Researcher: The target is a UPF0033 domain-containing protein from Bacillota: MVDARGFSCPMPVVMTKKEIEKTKAAQLEVMVDNKVSVENITRFAQNIGYSVEVVKEGEDFKLKLKK

The starting nanobody, numbered sequentially along its chain, is: EVQLVESGGGLVQPGGSLRLSCAASGFDIEDYYMYWVRQAPGKGLEWVATITSRTNRKYYVDSVKGRFTISRDNAKKSLYLQMNSLRAEDTAVYYCARPNDYYYDSDYWEELFKYRGQGTLVTVSS

Co-folded model of the target and the binder:
């Protein structure tokens, strides 16, 4: 799991990319606190073969990435 | 031109308090995530606290939760860090930081805190 809450762009995408490169995980959860990060991580993840489910948790967003 | 100037550091005993200030010029601080980061002797930069743009949500590294408070005064273009119950491990140079406006091509952590001041030294020692 990557917790990227409290960070502005581009850090949440950078953190997600680094975690995927490190673990090569088929499934990953990412927490963010803004919609721009949701959109940017979704675009990045889909481009490299993940499906993305977005769950709103209060004012936060959880992204569930699956290959 | 974007400028950030930190102040309020000093020598304090364990359990003490300090209030750091950051004077910002060249931009409207309410439009940006603003950060406090610190660098302990011989260590890399550590993120400490965030205040979000406009909504003023606040985030802290676990080691300072309940002890430090970030705040912002938009009219004075100032960012603050109230530090209570200080410990020796809080000894560091503290920087306020603003992210870059343009984030294309950057994958590196150091680019996120590109705009920061000279820092203010906080020493927590008996």
């Amino acid at each position: 799991m990557v917790d990227a809450r409290g960070f502005s762009c581009p850090m949440p995408v950078v953190m997600t990319k680094k975690e995927i490169e490190k673990t090569k995980a088929a499934q990953l959860e990412v927490m963010v606190d803004n919609k721009v990060s949701v959109e940017n991580i979704t675009r990045f993840a889909q481009n490299i073969g993940y499906s993305v489910e977005v769950v709103k948790e209060g004012e936060d967003f959880k992204l569930k990435l699956k290959k | 031109e974007v400028q950030l100037v930190e102040s309020g550091g000093g020598l304090v005993q364990p359990g003490g308090s300090l209030r750091l200030s950051c004077a910002a010029s060249g931009f409207d601080i309410e439009d940006y995530y603003m950060y406090w980061v610190r660098q302990a002797p011989g260590k890399g930069l550590e993120w400490v606290a965030t205040i979000t743009s406009r909504t003023n949500r606040k985030y802290y590294v676990d080691s300072v939760k309940g002890r430090f408070t970030i705040s912002r005064d938009n009219a004075k273009k100032s960012l603050y860090l109230q530090m209570n119950s200080l410990r020796a491990e809080d000894t560091a140079v503290y920087y306020c930081a603003r992210p870059n406006d343009y984030y294309y091509d950057s994958d590196y952590w150091e680019e996120l805190f590109k705009y920061r001041g000279q820092g203010t030294l906080v020493t927590v020692s008996s």

Modeller: All structures and binding changes here are computed predictions, not lab measurements.

Researcher: What happens to binding if we go with R57Y/Y103E in the binder?

Modeller: Predicted binding gets weaker. In the starting design, R57 in CDR2 forms a salt bridge with target D60 and a hydrogen bond to target E59's backbone. Y103 in CDR3 lies against target C9 and P10, bonding to C9's backbone. The mutant has no reliable placement, but losing a positive charge beside two acids is a plausible cost. The start remains the working design.

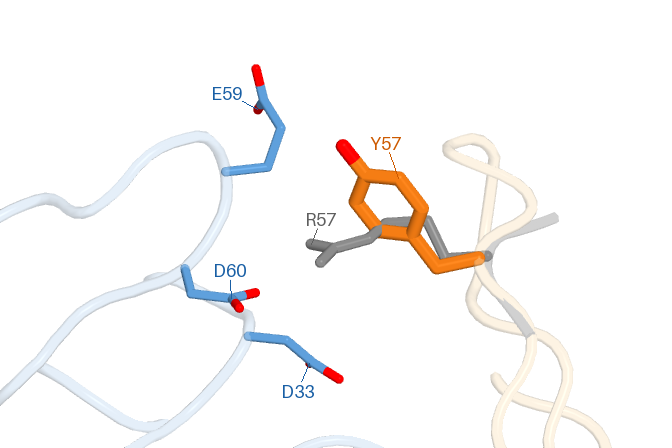
R57Y near target D33, E59 and D60, with the old side chain gray, the new one orange and target residues blue. The close-ups each come from a single predicted structure, whose polar contacts are dashed; a bond that most other predictions lack is treated as absent in the text.

Researcher: Is Y33K/D107E a stronger binder, a weaker one, or no different?

Modeller: A far weaker one, by prediction, so we drop it. Binder Y33 in CDR1 nestles against target G6, F7, S8 and D33 and hydrogen-bonds to D33 and N34, while binder D107 has no steady partner. The new contacts are uncertain. Lysine could complement the target's aspartate, but probably cannot replace a broad, flat ring.

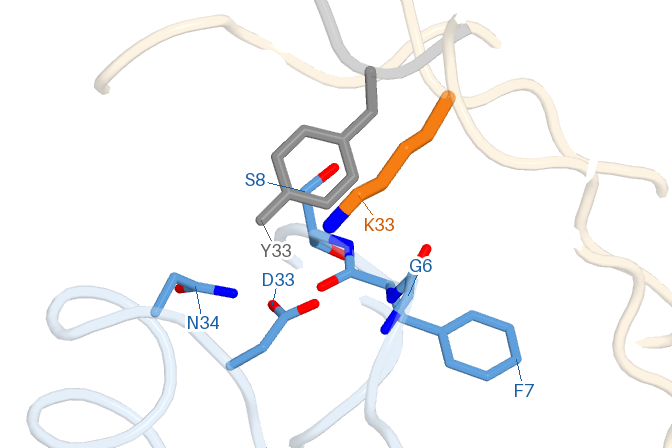
Y33K with target G6, F7, S8, D33 and N34.

Researcher: Would Y103T/D107S improve, impair or maintain binding?

Modeller: It is predicted to roughly maintain it. Threonine gives up the tyrosine's contacts with target C9 and only grazes P10, while serine at 107, like aspartate, finds no lasting partner. The ring at 103 thus seems dispensable. The working design is unchanged.

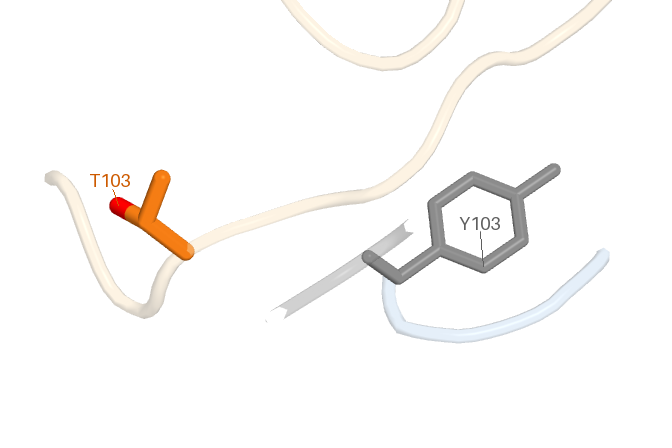
Y103T, with the old binder laid onto the new pose.

Researcher: What is the impact of Y59F/Y108D on binding strength?

Modeller: Predicted strength increases, and both swaps carry forward. Binder F59 in CDR2 still rests against target R5, G6 and D33, but lacks the hydroxyl that bonded to D33. Position 108 in CDR3 has no steady target contact before or after. These contacts don't explain the gain.

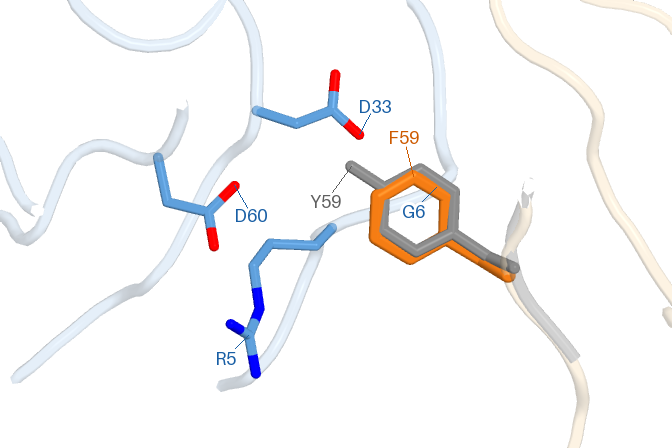
Y59F with target R5, G6, D33 and D60.

Researcher: How does Y33H/R57Y bind compared with the working design?

Modeller: Far more weakly in the prediction, so neither swap stays. Histidine offers a smaller ring to the target's G6 to S8 loop, and tyrosine at 57 cannot keep arginine's salt bridges to target E59 and D60. Either could be responsible, and no dependable pose emerges.

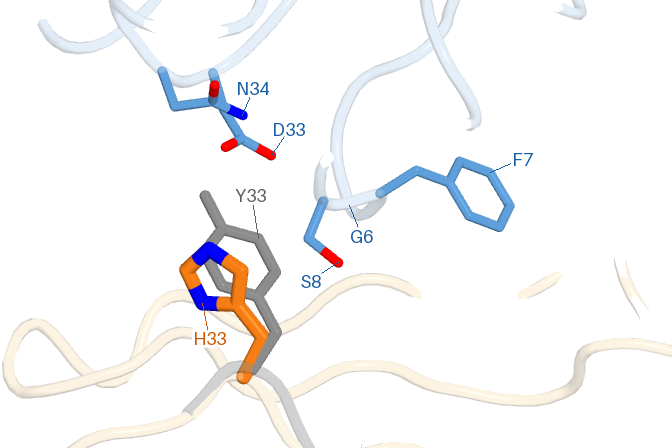
Y33H laid onto the earlier design's pose, with target G6, F7, S8, D33 and N34.

Researcher: If we make D107Y/W109L, do we lose affinity?

Modeller: No, we are predicted to gain it. Binder D107 only brushes target V14, whereas Y107 sits against V13. L109 keeps the tryptophan's contact with target M11 and adds V14, and binder D105 gains a salt bridge to target R43. Together the swaps may fit CDR3 better to this greasy helix surface. Both join the working design.

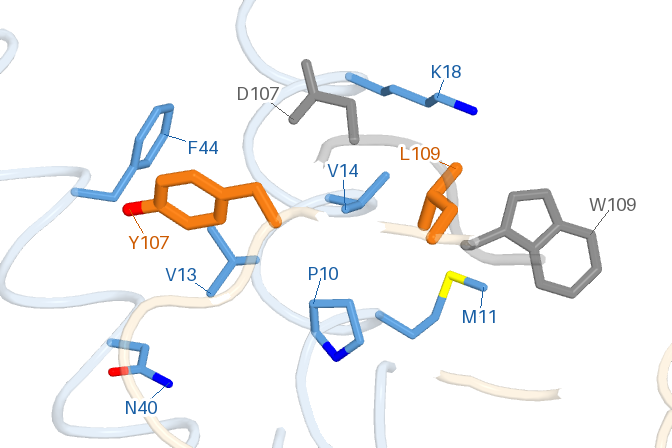
D107Y/W109L with target P10, M11, V13, V14, K18, N40 and F44, the old binder laid onto the new pose.

Researcher: What happens with P99T/S106W?

Modeller: Modelled binding gets weaker. Binder position 99 in CDR3 skims target S8 either way. W106 presses on target P10 and V14, where serine hardly reaches P10, but the pose shifts. Binder Y107 trades target V13 for K18, L109 leaves target M11, and D105 loses its bridge to target R43. The added bulk may cost more than it brings, and we keep neither swap.

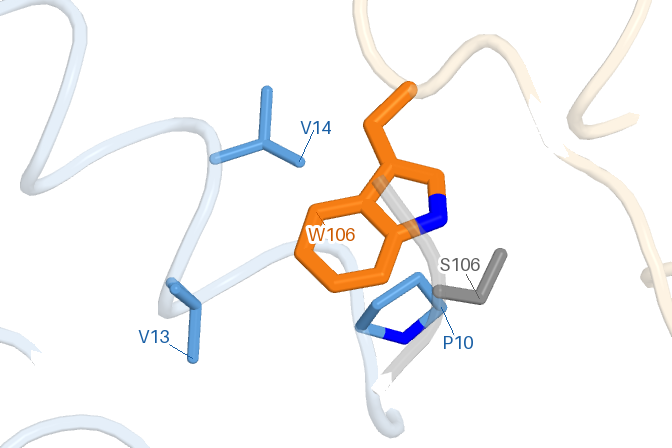
S106W with target P10, V13 and V14, the old binder laid onto the new pose.

Researcher: Where does P99L/K114G fall: stronger, weaker or no change?

Modeller: Stronger, as computed, so both are adopted. L99 reaches target M11, where proline only skims S8; position 114 has no steady contact either way. The pose shifts: binder D105 bridges to target K17 instead of R43, Y107 moves from target V13 to V14 and K18, and L109 leaves target V14. Leucine suits methionine's nonpolar side chain, though glycine might also help by letting CDR3 resettle.

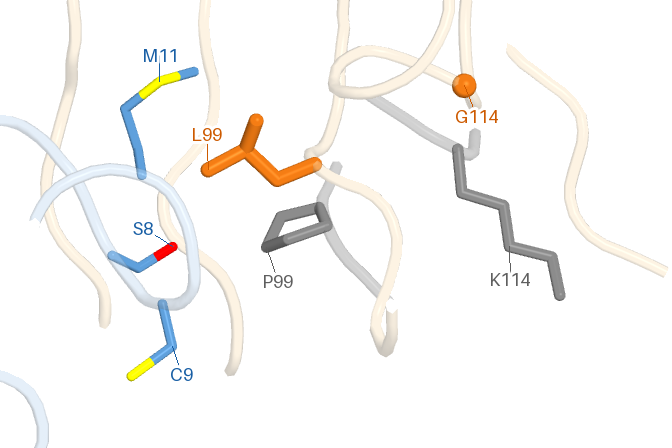
P99L/K114G with target S8, C9 and M11.

Researcher: Does Y35A/L99Y improve, impair or maintain binding?

Modeller: It is expected to impair it severely, and we discard it. Binder Y35 in CDR1 leans on target F7 and hydrogen-bonds to S8's side chain and backbone, which alanine's methyl group cannot do. Tyrosine at 99 may also crowd the place leucine fills beside target M11. Both are inferences, since the mutant's position is unresolved.

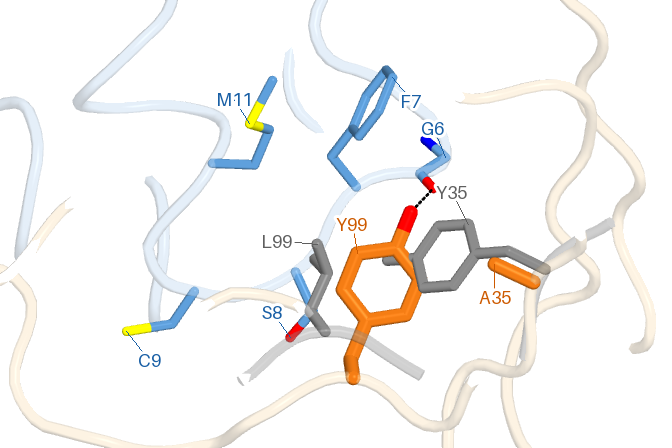
Y35A/L99Y with target G6, F7, S8, C9 and M11.

Researcher: How does Y33A/Y35K affect binding strength?

Modeller: Predicted strength decreases sharply. The swaps remove two rings that cradle the target's G6 to S8 loop, along with their hydrogen bonds to target S8, D33 and N34. No trustworthy pose remains, which suggests this patch anchors the binder. Both tyrosines stay.

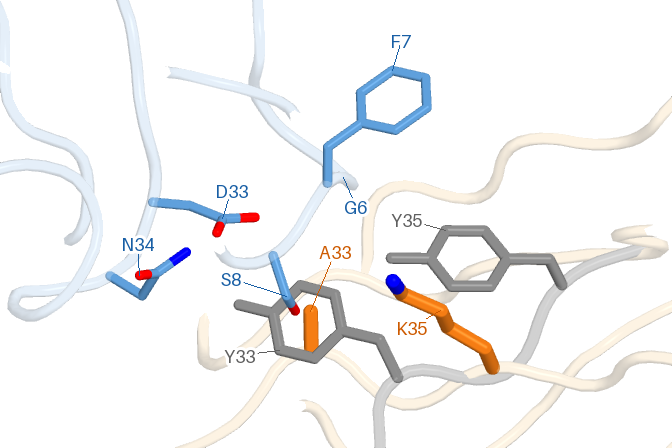
Y33A/Y35K with target G6, F7, S8, D33 and N34.

Researcher: How does Y33N/R57Y compare with the working design?

Modeller: It is modelled to bind far more weakly and is set aside. Asparagine can hydrogen-bond, but is probably too short to span the target's loop and its D33 as tyrosine does. The swap at 57 also removes the charge paired with target D60. Where the new side chains sit is unclear.

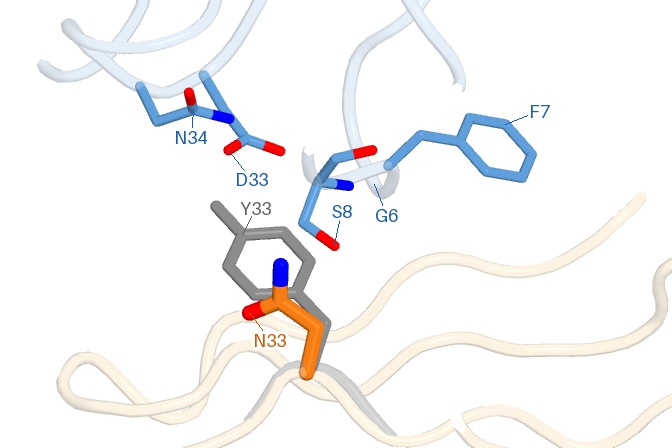
Y33N laid onto the earlier design's pose, with target G6, F7, S8, D33 and N34.

Researcher: Do we lose affinity with Y33K/L109Y?

Modeller: Yes, predicted affinity falls steeply, so the working design stands. Binder position 33 again loses its ring, and a larger side chain replaces leucine against target M11. The mutant cannot be placed reliably. Since earlier designs accommodate tryptophan at 109, I suspect the lysine more, though nothing isolates it.

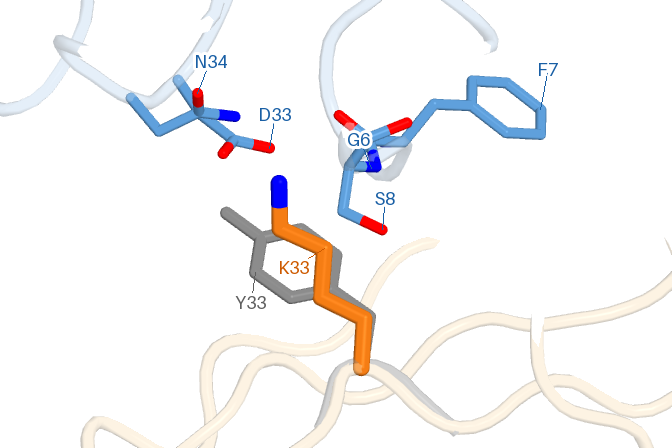
Y33K laid onto the earlier design's pose, with target G6, F7, S8, D33 and N34.

Researcher: What happens if we go with T52V/F113R?

Modeller: Predicted binding gets much weaker, and we take neither swap. Valine at 52 in CDR2, like threonine, only grazes target D33. Binder F113 in CDR3 lies against target M11, but arginine there holds no steady contact. Binder L112 also loses M11, and D105 loses its bridge to target K17. A charge probably disrupts the nonpolar cluster around the methionine.

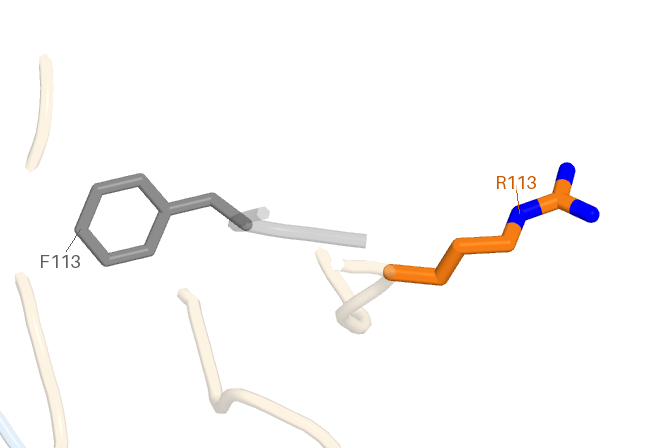
F113R, with the old binder laid onto the new pose.

Researcher: Is F59Y/Y107D stronger, weaker or unchanged?

Modeller: About unchanged in the prediction. Tyrosine at 59 stays against target R5 and G6 and regains its hydrogen bond to D33. Aspartate at 107 loses target V14 but still meets K18, whose charge may suit it. The two reversions may each matter little here, or they may offset one another. We keep F59 and Y107.

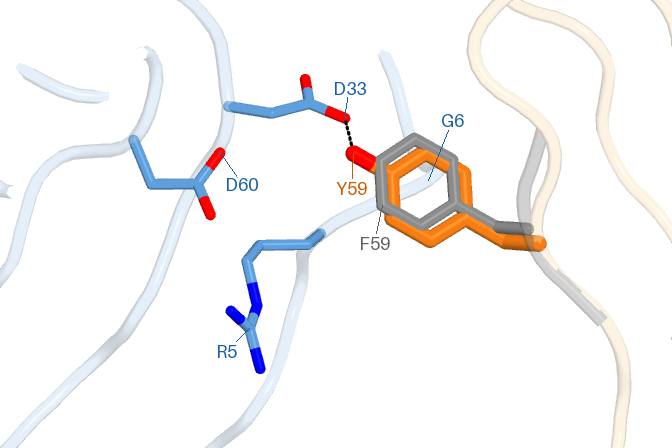
F59Y with target R5, G6, D33 and D60.

Researcher: Would you expect Y35K/F59E to improve, impair or maintain binding?

Modeller: The prediction is that it greatly impairs it, so neither swap is kept. Lysine lacks the ring and hydroxyl that binder Y35 presents to target F7 and S8. Glutamate replaces the ring lying against target R5, G6 and D33; it might pair with the arginine, but could be repelled by the aspartate. The mutant's placement is too uncertain to show which swap matters more.

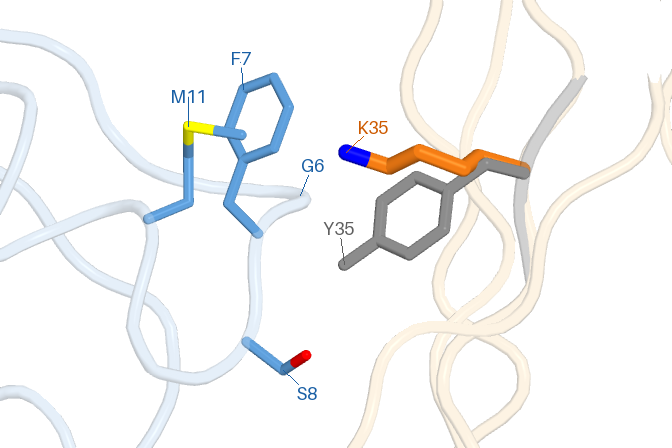
Y35K laid onto the earlier design's pose, with target G6, F7, S8 and M11.

Researcher: What does D101E/E111Y do to binding strength?

Modeller: Predicted strength increases, and both swaps are kept. The longer E101 just reaches target C9 and P10, where aspartate has no steady contact; position 111 has none either way. Binder Y107 gains target M15, and D105 exchanges its salt bridge with target K17 for a backbone hydrogen bond. The swaps' own contacts explain little, so the benefit may come from how CDR3 settles.

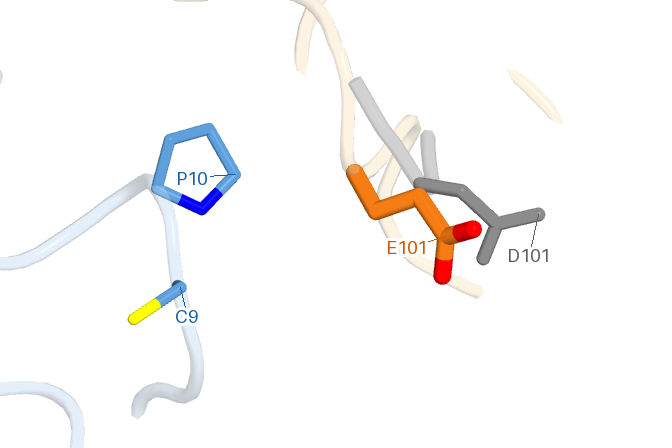
D101E with target C9 and P10.

Researcher: Which design is best overall?

Modeller: The current working design, carrying Y59F/P99L/D101E/D107Y/Y108D/W109L/E111Y/K114G. It is predicted to bind far better than the start, with a confidently modelled interface. Its sequence is: EVQLVESGGGLVQPGGSLRLSCAASGFDIEDYYMYWVRQAPGKGLEWVATITSRTNRKFYVDSVKGRFTISRDNAKKSLYLQMNSLRAEDTAVYYCARLNEYYYDSYDLEYLFGYRGQGTLVTVSS

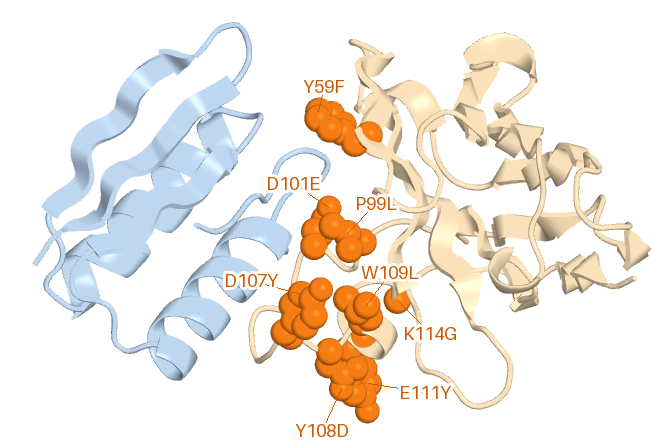
The whole final complex, with the target pale blue, the binder pale orange and the side chains that differ from the start as orange spheres.

Researcher: So what does this target want from a binder?

Modeller: The predictions favor an aromatic cradle for the target's R5 to S8 loop. Binder Y33 and Y35 supply rings and hydrogen bonds to target D33 and S8, supported by framework W47 against target F7 and binder T50 against target G6. Binder position 59 appears to accept phenylalanine or tyrosine, and binder R57 offers a positive charge to target E59 and D60.

They also favor nonpolar CDR3 side chains on the target's helix. Binder L99, Y107, L112 and F113 surround target M11, with Y107 extending to target V14, M15 and K18, although position 107 seems tolerant of change.

Avoid replacing binder Y33 or Y35: every mutant that does so is predicted to bind far more weakly. Removing the charge at 57, adding one at 59 or 113, and putting a bulky ring at 99 or 106 also accompany predicted losses. Since all the swaps come in pairs, each single position's preference remains an inference.